# Shaping an antibody interface on a helix-turn-helix protein

The binder is an antibody Fv, and its target is a helix-turn-helix type 11 domain-containing protein from Nitrososphaerota.

Target sequence: MVYVWIFRRFPEGNIDPRQLRILLFLKNNGPHTSGEIARTLGYSAKYTRRALQFLRRIGAVDVYLKPRRGLEDFE

Starting design: VH: QVQLVQSGAEVKKPGASVKVSCKASGYTFSYYITSWVRQAPGQGLEWMGWIVSDSDETSYNQKLQGRVTMTTDTSTSTAYMELRSLRSDDTAVYYCARTVYRRGRLFVYWGQGTLVTVSS VL: DIVMTQSPDSLAVSLGERATINCKSSQSLLDDELGDDGLTWYQQKPGQPPKLLIYWGTTRYSGVPDRFSGSGSGTDFTLTISSLQAEDVAVYYCQSTLQTPYTFGQGTKLEIK

Folding the sequences together gives this model.
Amino acid sequence: MVYVWIFRRFPEGNIDPRQLRILLFLKNNGPHTSGEIARTLGYSAKYTRRALQFLRRIGAVDVYLKPRRGLEDFE
Amino acid sequence: QVQLVQSGAEVKKPGASVKVSCKASGYTFSYYITSWVRQAPGQGLEWMGWIVSDSDETSYNQKLQGRVTMTTDTSTSTAYMELRSLRSDDTAVYYCARTVYRRGRLFVYWGQGTLVTVSS
Amino acid sequence: DIVMTQSPDSLAVSLGERATINCKSSQSLLDDELGDDGLTWYQQKPGQPPKLLIYWGTTRYSGVPDRFSGSGSGTDFTLTISSLQAEDVAVYYCQSTLQTPYTFGQGTKLEIK
Repeated sequence: MVYVWIFRRFPEGNIDPRQLRILLFLKNNGPHTSGEIARTLGYSAKYTRRALQFLRRIGAVDVYLKPRRGLEDFE
Repeated sequence: QVQLVQSGAEVKKPGASVKVSCKASGYTFSYYITSWVRQAPGQGLEWMGWIVSDSDETSYNQKLQGRVTMTTDTSTSTAYMELRSLRSDDTAVYYCARTVYRRGRLFVYWGQGTLVTVSS
Repeated sequence: DIVMTQSPDSLAVSLGERATINCKSSQSLLDDELGDDGLTWYQQKPGQPPKLLIYWGTTRYSGVPDRFSGSGSGTDFTLTISSLQAEDVAVYYCQSTLQTPYTFGQGTKLEIK
């Protein structure tokens, strides 16, 4: 089982450019793990998790637990 | 309306096995997690394990000493829990619960419970 | 295994008053990926399956009345019923949902005083 982050909406307020880049990545590329996002964008694993947690708190992303292999559409 | 319907009550002797079923009706989800929880008479809840639909991914409570096997049949929307080498302290109500993640929402459904009585 | 300890084992509270149930874990339940605690609360009435009340420490499940709230973090957690109603008579359980096995607390029986 792994956590997968998904795009929900753009927030109404301003966000850090790196947070925006994470959000756009999810919007354009669909659900991903925090590790995949961190590696692709060149951010630290810790920063990426904290950014995703913040984006979730403001309603911009969601997180789901899925199996490591095989994933059906959550949408 | 979604309902989880479990198989009926069972009476078993020590050393036997029991297999409890848990079928969803009213709606079929393409992805779900089935958890099994048991409760001995007058006692608290004990987590037994979970299984993910469409895969063999499982996690079992090691206190069950490898006596449990969980399976799914997604074509019938049915989950199974088999407990082997039954002992008198396995007498309990066995519950299934399904967790469904769909369109950003969590749905949790519980079965009605299945009483398994183990007596000599 | 994470040990979950509830207190008290039972309590009696007058209708309309505040009920407080405590849960303590043997180790931190903070999920570093989520930034939330892997702590879940259930309500169980006789002859019924448990009902989910609160997950991730503080998130109220859909359809659960606002009088139920979860608080705390790390190892110390609280379920609060702000104004007790007659239908709230039940046994309440906390559960670690951080890592397997997902152990339950021993339960707290709530009665009307």

Heavy- and light-chain residues carry the prefixes H: and L:, and unprefixed residues belong to the target. Numbering runs sequentially along each chain, without an antibody numbering scheme. Every structure here, and every gain, loss or tie, is computed rather than measured.

At the start, the heavy chain covers the target's first residue and its tail. H:I33, H:W50, H:V52 and H:E57 gather around M1, H:Y31 lies against P67 and F74, and H:Y101 rests on Y64. In the light chain, the acidic CDR-L1 loop meets strand residues Y3, W5 and V63 and a helix bearing R49, Q53 and R56.

Each trial makes substitutions in the best design so far, the baseline, and is compared with it.

## CDR-H2 and CDR-L1

Would H:S55→N with H:E57→I hurt how the binder sticks? H:S55 has no lasting contact, while H:E57 lies against M1 and hydrogen-bonds to the backbone of M1 and R68.

Yes, the pair is predicted to hurt badly, and no reliable pose emerges. Isoleucine cannot make the glutamate's hydrogen bonds, a plausible cause, though H:N55 may share the blame.

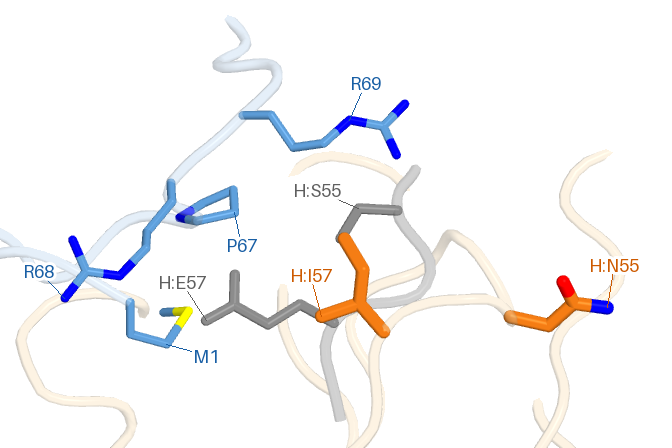
H:E57→I and H:S55→N, laid onto the earlier pose near M1, P67, R68 and R69, with old side chains gray, new ones orange and target residues blue. Each close-up shows one of several predicted models, with close polar atoms joined by dashes; the text goes by what most predictions agree on, which may be fewer bonds.

If the budget covers only improvements, does H:Y101→L with L:E33→W qualify? H:Y101 rests on Y64. L:E33 fits against Y3, W5 and R49, hydrogen-bonds to W5 and S34, and reaches Q53 through its backbone.

It doesn't; predicted binding falls sharply, and the binder's placement becomes uncertain. Tryptophan probably suits this polar niche poorly, and the loss of the ring at H:101 may add to the damage.

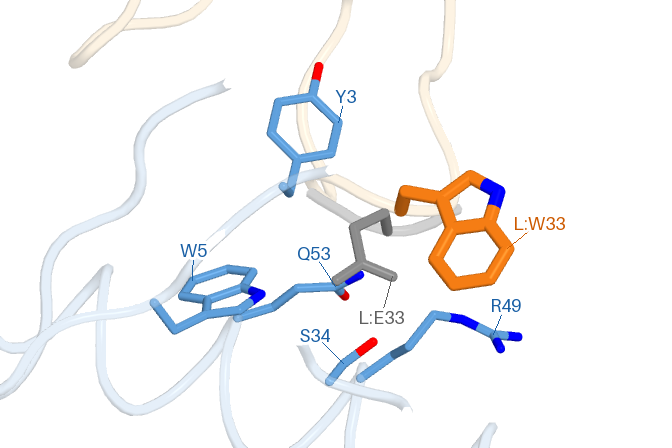
L:E33→W beside Y3, W5, S34, R49 and Q53.

Do H:I33→V, L:D32→E and L:L34→V strengthen binding? H:I33 touches M1, and L:L34 touches Y3, W5 and V63. L:D32 forms salt bridges with R49 and R50 and a backbone hydrogen bond to Q53.

Yes, predicted binding strengthens, and all three enter the baseline. H:V33 still meets M1, L:V34 keeps Y3 and V63, and L:E32 retains only the bond to Q53. Since contacts are lost, they do not explain the gain, but those salt bridges appear dispensable.

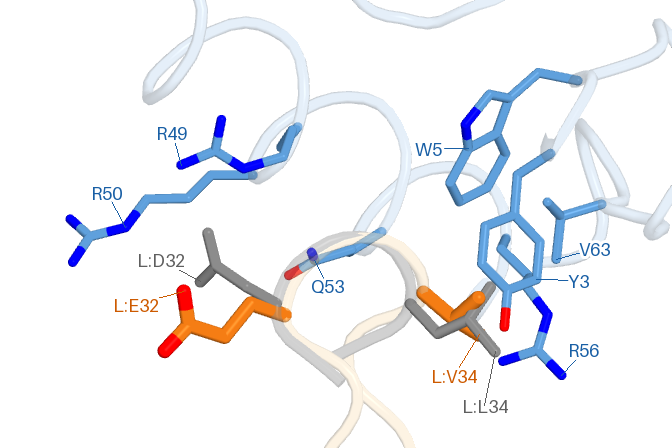
L:L34→V and L:D32→E among Y3, W5, R49, R50, Q53, R56 and V63.

## The heavy chain around M1 and P67

What do H:Y31→E, H:V52→N and H:E57→H do to binding? H:Y31 now lies along K66, P67 and G70, H:V52 touches M1 and P67, and H:E57 bonds to the backbone of M1.

They severely impair predicted binding, leaving no trustworthy pose. Polar groups replace the surfaces that cover proline and methionine, which probably costs hydrophobic contact. H:E57 is also gone again, so no single cause stands out.

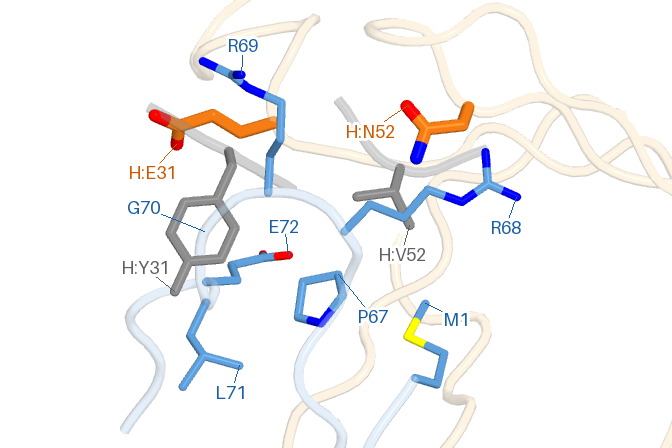
H:Y31→E and H:V52→N near M1 and the P67 to E72 stretch.

Would H:W50→F with H:V52→F hurt? Both original residues touch M1, and the valine also meets P67.

Yes, a large loss is predicted. H:F50 loses M1, H:F52 touches only M1, and the binder shifts. New contacts form, including H:R102 with Y64, but H:Y31 leaves P67 and H:E57 loses its bond to M1. Hydrophobic character alone seems insufficient here, and shape probably matters too.

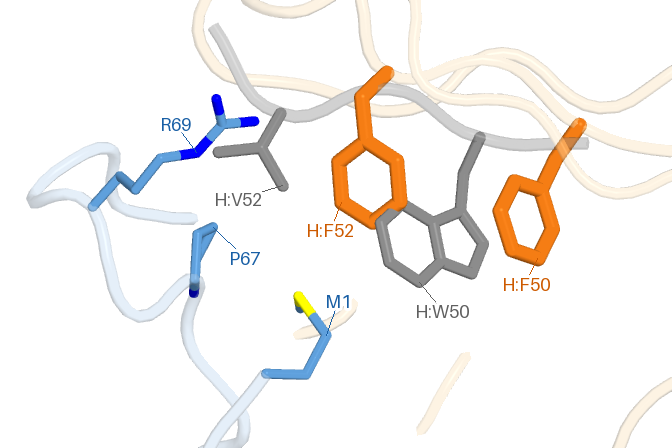
H:V52→F and H:W50→F near M1, P67 and R69.

Do H:Y31→D, H:D54→V and L:D31→G earn a place in a budget reserved for gains? H:Y31 covers K66, P67 and G70, H:D54 grazes L71, and L:D31 lies against Y3 and hydrogen-bonds to it.

They don't; computed binding drops steeply. H:V54 settles on G70 and L71, but H:D31 only brushes L71 and L:G31 loses Y3. The pose moves, breaking the H:E57 bond to M1 and bringing H:R103 near the like-charged R8. Lost anchors on both chains probably outweigh the new packing.

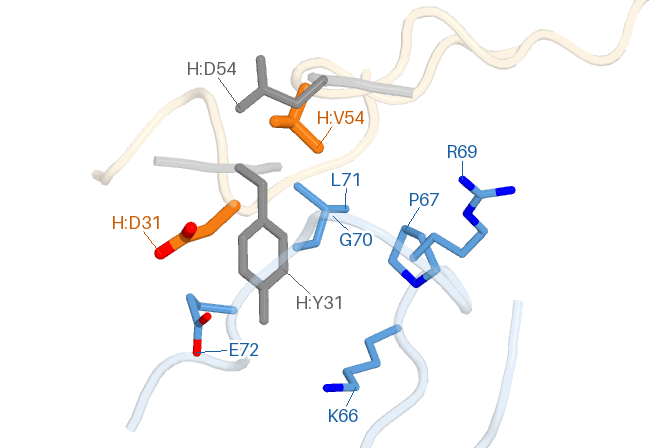
H:Y31→D and H:D54→V near K66, P67, R69, G70, L71 and E72.

## CDR-H3 and the Y64 strand

Does H:G104→I with L:D36→E strengthen binding? The glycine's backbone hydrogen-bonds to R8, and L:D36 forms a salt bridge with R56.

No, predicted binding stays about the same, so the baseline stands. H:I104 reaches M1 and L65, and L:E36 keeps the salt bridge. However, H:Y101 leaves Y64 and L:W56 leaves Y3, so gains and losses may cancel.

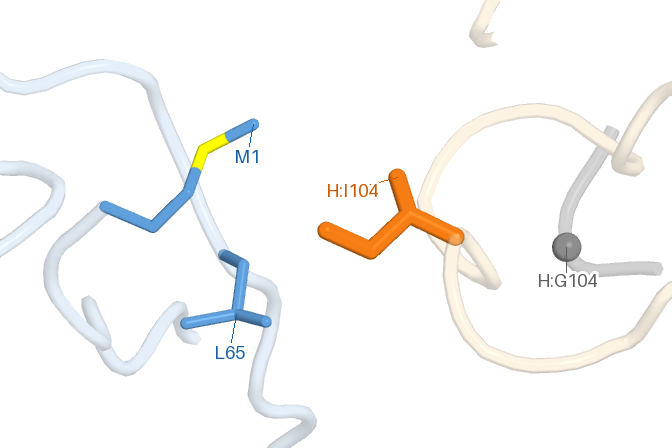
H:G104→I beside M1 and L65, with the old binder laid onto the new pose.

How do H:R103→M and H:R105→N affect binding? Neither arginine has a stable contact in the baseline.

They enhance predicted binding, and both are carried forward. H:M103 makes no steady contact either, and H:N105 just brushes M1 and L65. The larger change is next door: H:Y101 pairs its backbone with that of L65 and lies against K66 and P67, while H:Y31 leaves P67. Shedding positive charge may let the loop settle against this arginine-rich target.

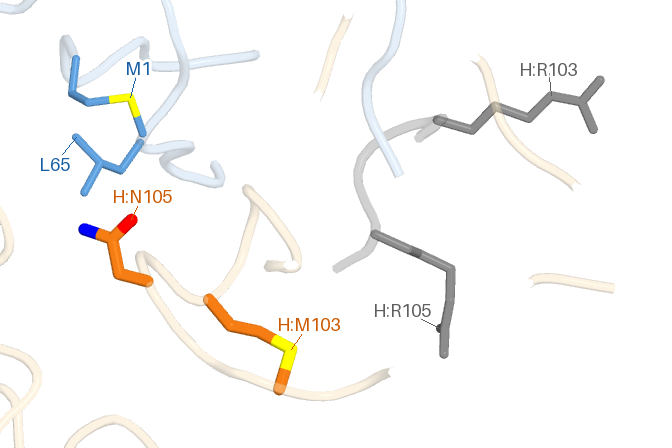
H:R103→M and H:R105→N near M1 and L65, with the old binder laid onto the new pose.

Would H:Y32→H with H:Y101→F hurt? H:Y32 grazes D73 and E75, while H:Y101 lies along L65, K66 and P67 with its backbone bonded to L65.

No, the prediction shows no real effect, and the baseline is unchanged. H:H32 still grazes D73, and H:F101 keeps the tyrosine's contacts and adds M1. In this pose, the hydroxyl at H:101 appears unnecessary.

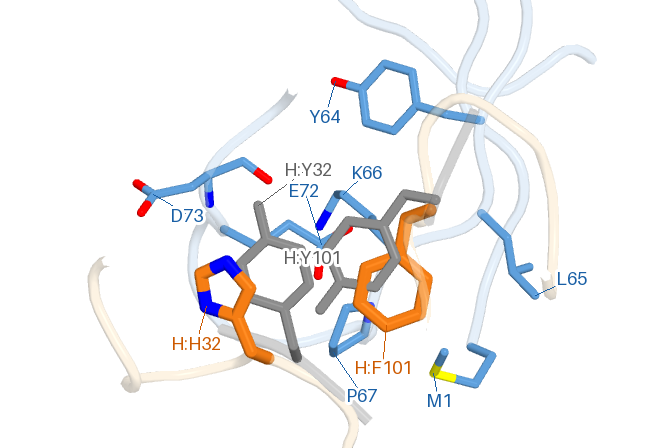
H:Y101→F and H:Y32→H near M1, Y64 to P67, E72 and D73.

## CDR-L1 and the basic helix

With funds only for better binders, is H:D54→N with L:D36→G worth making? H:D54 lightly touches R69, and L:D36 now forms salt bridges with R56 and R57.

It isn't; predicted binding goes down. H:N54 skims G70, and L:G36 loses touch with the target. The missing salt bridges are the likelier cause, although both substitutions remove negative charge near arginines.

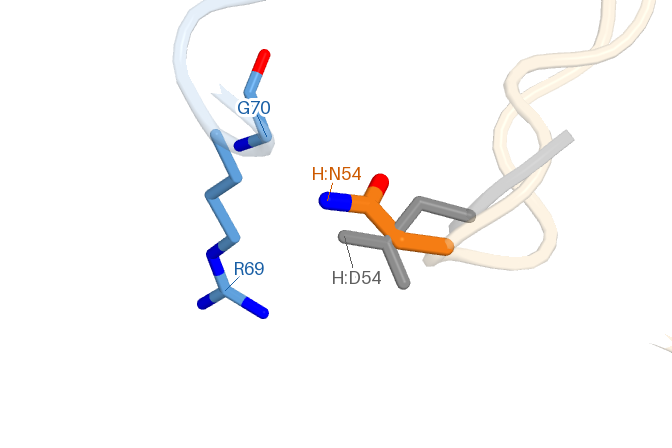
H:D54→N near R69 and G70.

Does H:V100→S with L:D36→E strengthen binding? H:V100 only brushes E75, and L:D36 pairs with R56 and R57.

No, computed binding is essentially level, and neither is kept. H:S100 has no lasting contact, and H:Y101 stops packing against L65. L:E36 preserves the salt bridges and leans on R56, suggesting that charge matters more than length here.

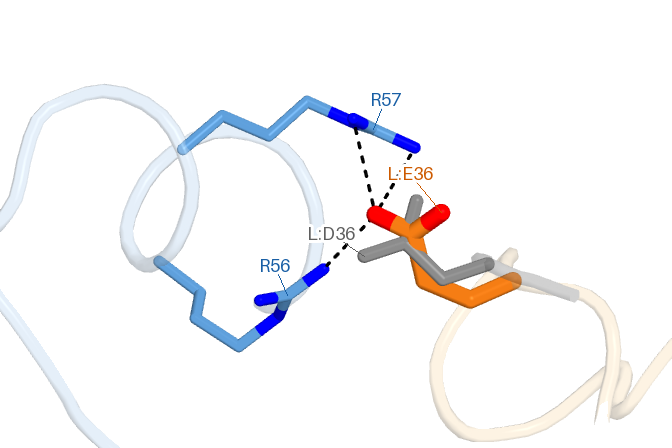
L:D36→E beside R56 and R57.

What happens to binding with H:R102→W, L:E33→M and L:G35→N? H:R102 rests on Y64 and pairs with D62, though it lies near R8. L:E33 sits among Y3, W5 and R49, bonded to W5 and S34, and the backbone of L:G35 bonds to R57.

Predicted binding is heavily impaired, with no dependable pose. Methionine is about as long as glutamate but cannot reproduce its hydrogen bonds. Both variants that replace L:E33 lose their pose, which suggests an anchor, though neither isolates it.

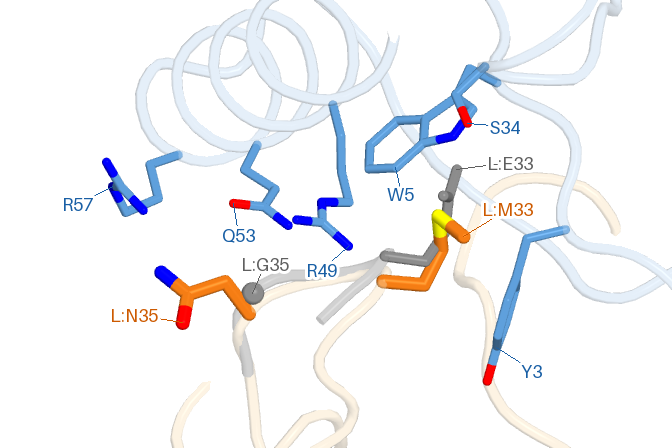
L:E33→M and L:G35→N near Y3, W5, S34, R49, Q53 and R57.

Would H:N105→R with L:G35→L hurt? H:N105 skims M1 and L65, and L:G35 offers its backbone to R57.

Yes, the expected loss is large. H:R105 rests against L65, and L:L35 meets Q53 but loses the bond to R57. The loop may need glycine's freedom to bend, and restoring positive charge to CDR-H3 may also be costly.

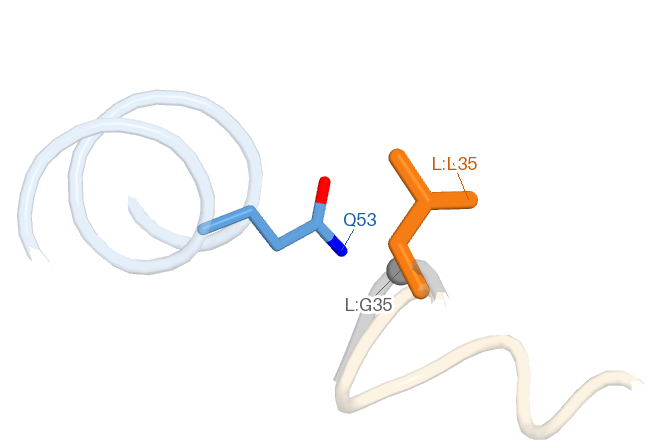
L:G35→L beside Q53.

## The heavy chain around L65 and L71

Does H:Y31→S with H:G104→I make the cut when only gains are funded? H:Y31 no longer has a steady contact, and H:G104 grazes L65.

It does; predicted binding goes up, and the pair joins the baseline. The pose shifts so that H:I104 lies against M1, L65, K66 and P67 and takes over the backbone pairing with L65. H:Y101 now bonds to the backbone of E75. H:S31 brushes L71, H:V52 packs against it, and H:D54 bonds to its backbone.

H:G104→I brought no predicted gain earlier, with a different partner and both arginines still flanking it. Its value therefore seems to depend on its surroundings, perhaps including the room that serine frees.

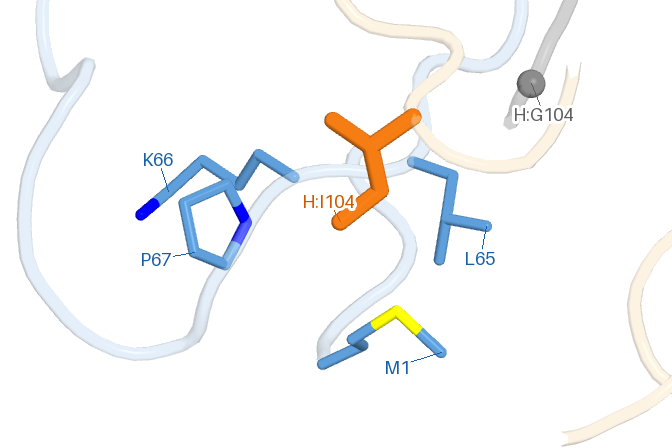
H:G104→I beside M1, L65, K66 and P67, with the old binder laid onto the new pose.

Does H:W50→L with H:V52→L strengthen binding? H:W50 touches M1, and H:V52 touches P67 and L71.

No, predicted binding gets much weaker. H:L50 loses M1 and H:L52 keeps only P67, while H:Y101 leaves Y64 and H:R102 leaves L71. As with the phenylalanines, shrinking H:50 while enlarging H:52 appears to spoil the fit.

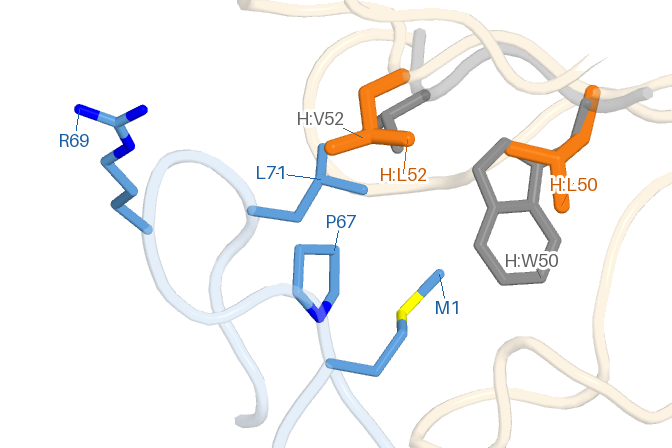
H:V52→L and H:W50→L near M1, P67, R69 and L71.

What is the effect of H:S31→F with H:I104→Y? H:S31 brushes L71, while H:I104 covers M1 and L65 to P67, its backbone paired with L65.

Predicted binding is greatly impaired. H:Y104 keeps the isoleucine's contacts, but H:F31 finds no steady partner. H:D54 stops packing on L71, and H:Y101 no longer packs on Y64 or E75. The added bulk at either position may displace these neighbours.

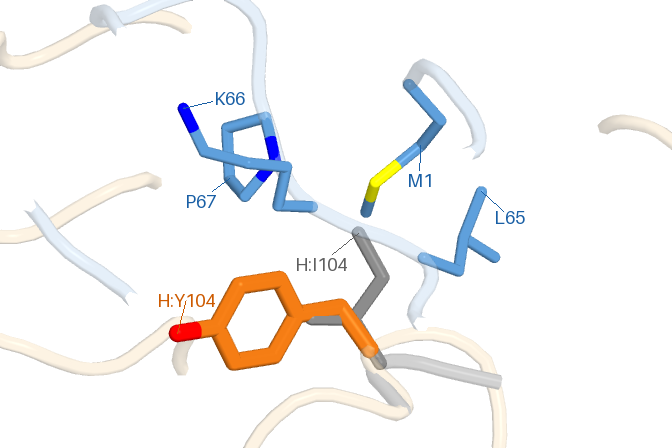
H:I104→Y beside M1, L65, K66 and P67.

## The best design

The overall best carries H:Y31→S, H:I33→V, H:R103→M, H:G104→I, H:R105→N, L:D32→E and L:L34→V. It is predicted to bind far better than the start, with a confidently modelled interface.

Final design: VH: QVQLVQSGAEVKKPGASVKVSCKASGYTFSSYVTSWVRQAPGQGLEWMGWIVSDSDETSYNQKLQGRVTMTTDTSTSTAYMELRSLRSDDTAVYYCARTVYRMINLFVYWGQGTLVTVSS VL: DIVMTQSPDSLAVSLGERATINCKSSQSLLDEEVGDDGLTWYQQKPGQPPKLLIYWGTTRYSGVPDRFSGSGSGTDFTLTISSLQAEDVAVYYCQSTLQTPYTFGQGTKLEIK

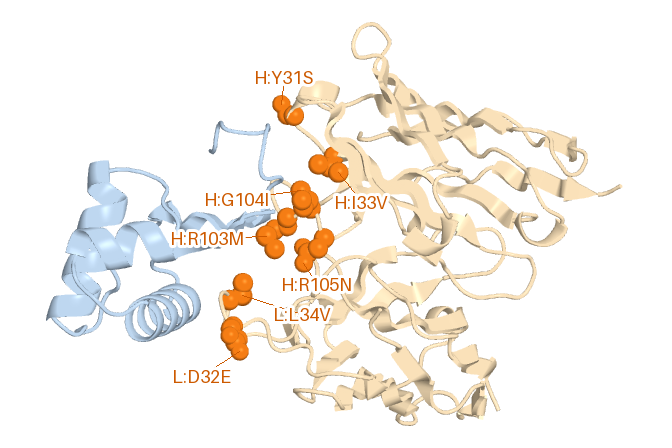
The whole final complex, with the target pale blue, the binder pale orange and side chains that differ from the start as orange spheres.

## What this target wants

On the light chain, the predictions favor an acidic CDR-L1: aspartate at L:31 for Y3, glutamate at L:33 for W5 and S34, and either acid at L:36 for R56. Valine at L:34 suffices against Y3 and V63, and glycine is the safest choice at L:35.

On the heavy chain, they favor a CDR-H3 that follows the Y64 strand, with isoleucine at H:104 against M1 and L65 to P67, and uncharged residues at H:103 and H:105. An aromatic H:101 and the arginine at H:102 engage Y64 and the tail. Tryptophan at H:50 covers M1, a compact valine at H:52 meets P67 and L71, and aspartate at H:54 bonds to the L71 backbone. A small residue at H:31 suits this arrangement.

The predictions argue against stripping the acids from CDR-L1 or H:57, returning positive charge to H:103 or H:105, reshaping the H:50 and H:52 pair, and placing large rings at both H:31 and H:104. Because every trial combines substitutions, the preference at any single position remains an inference.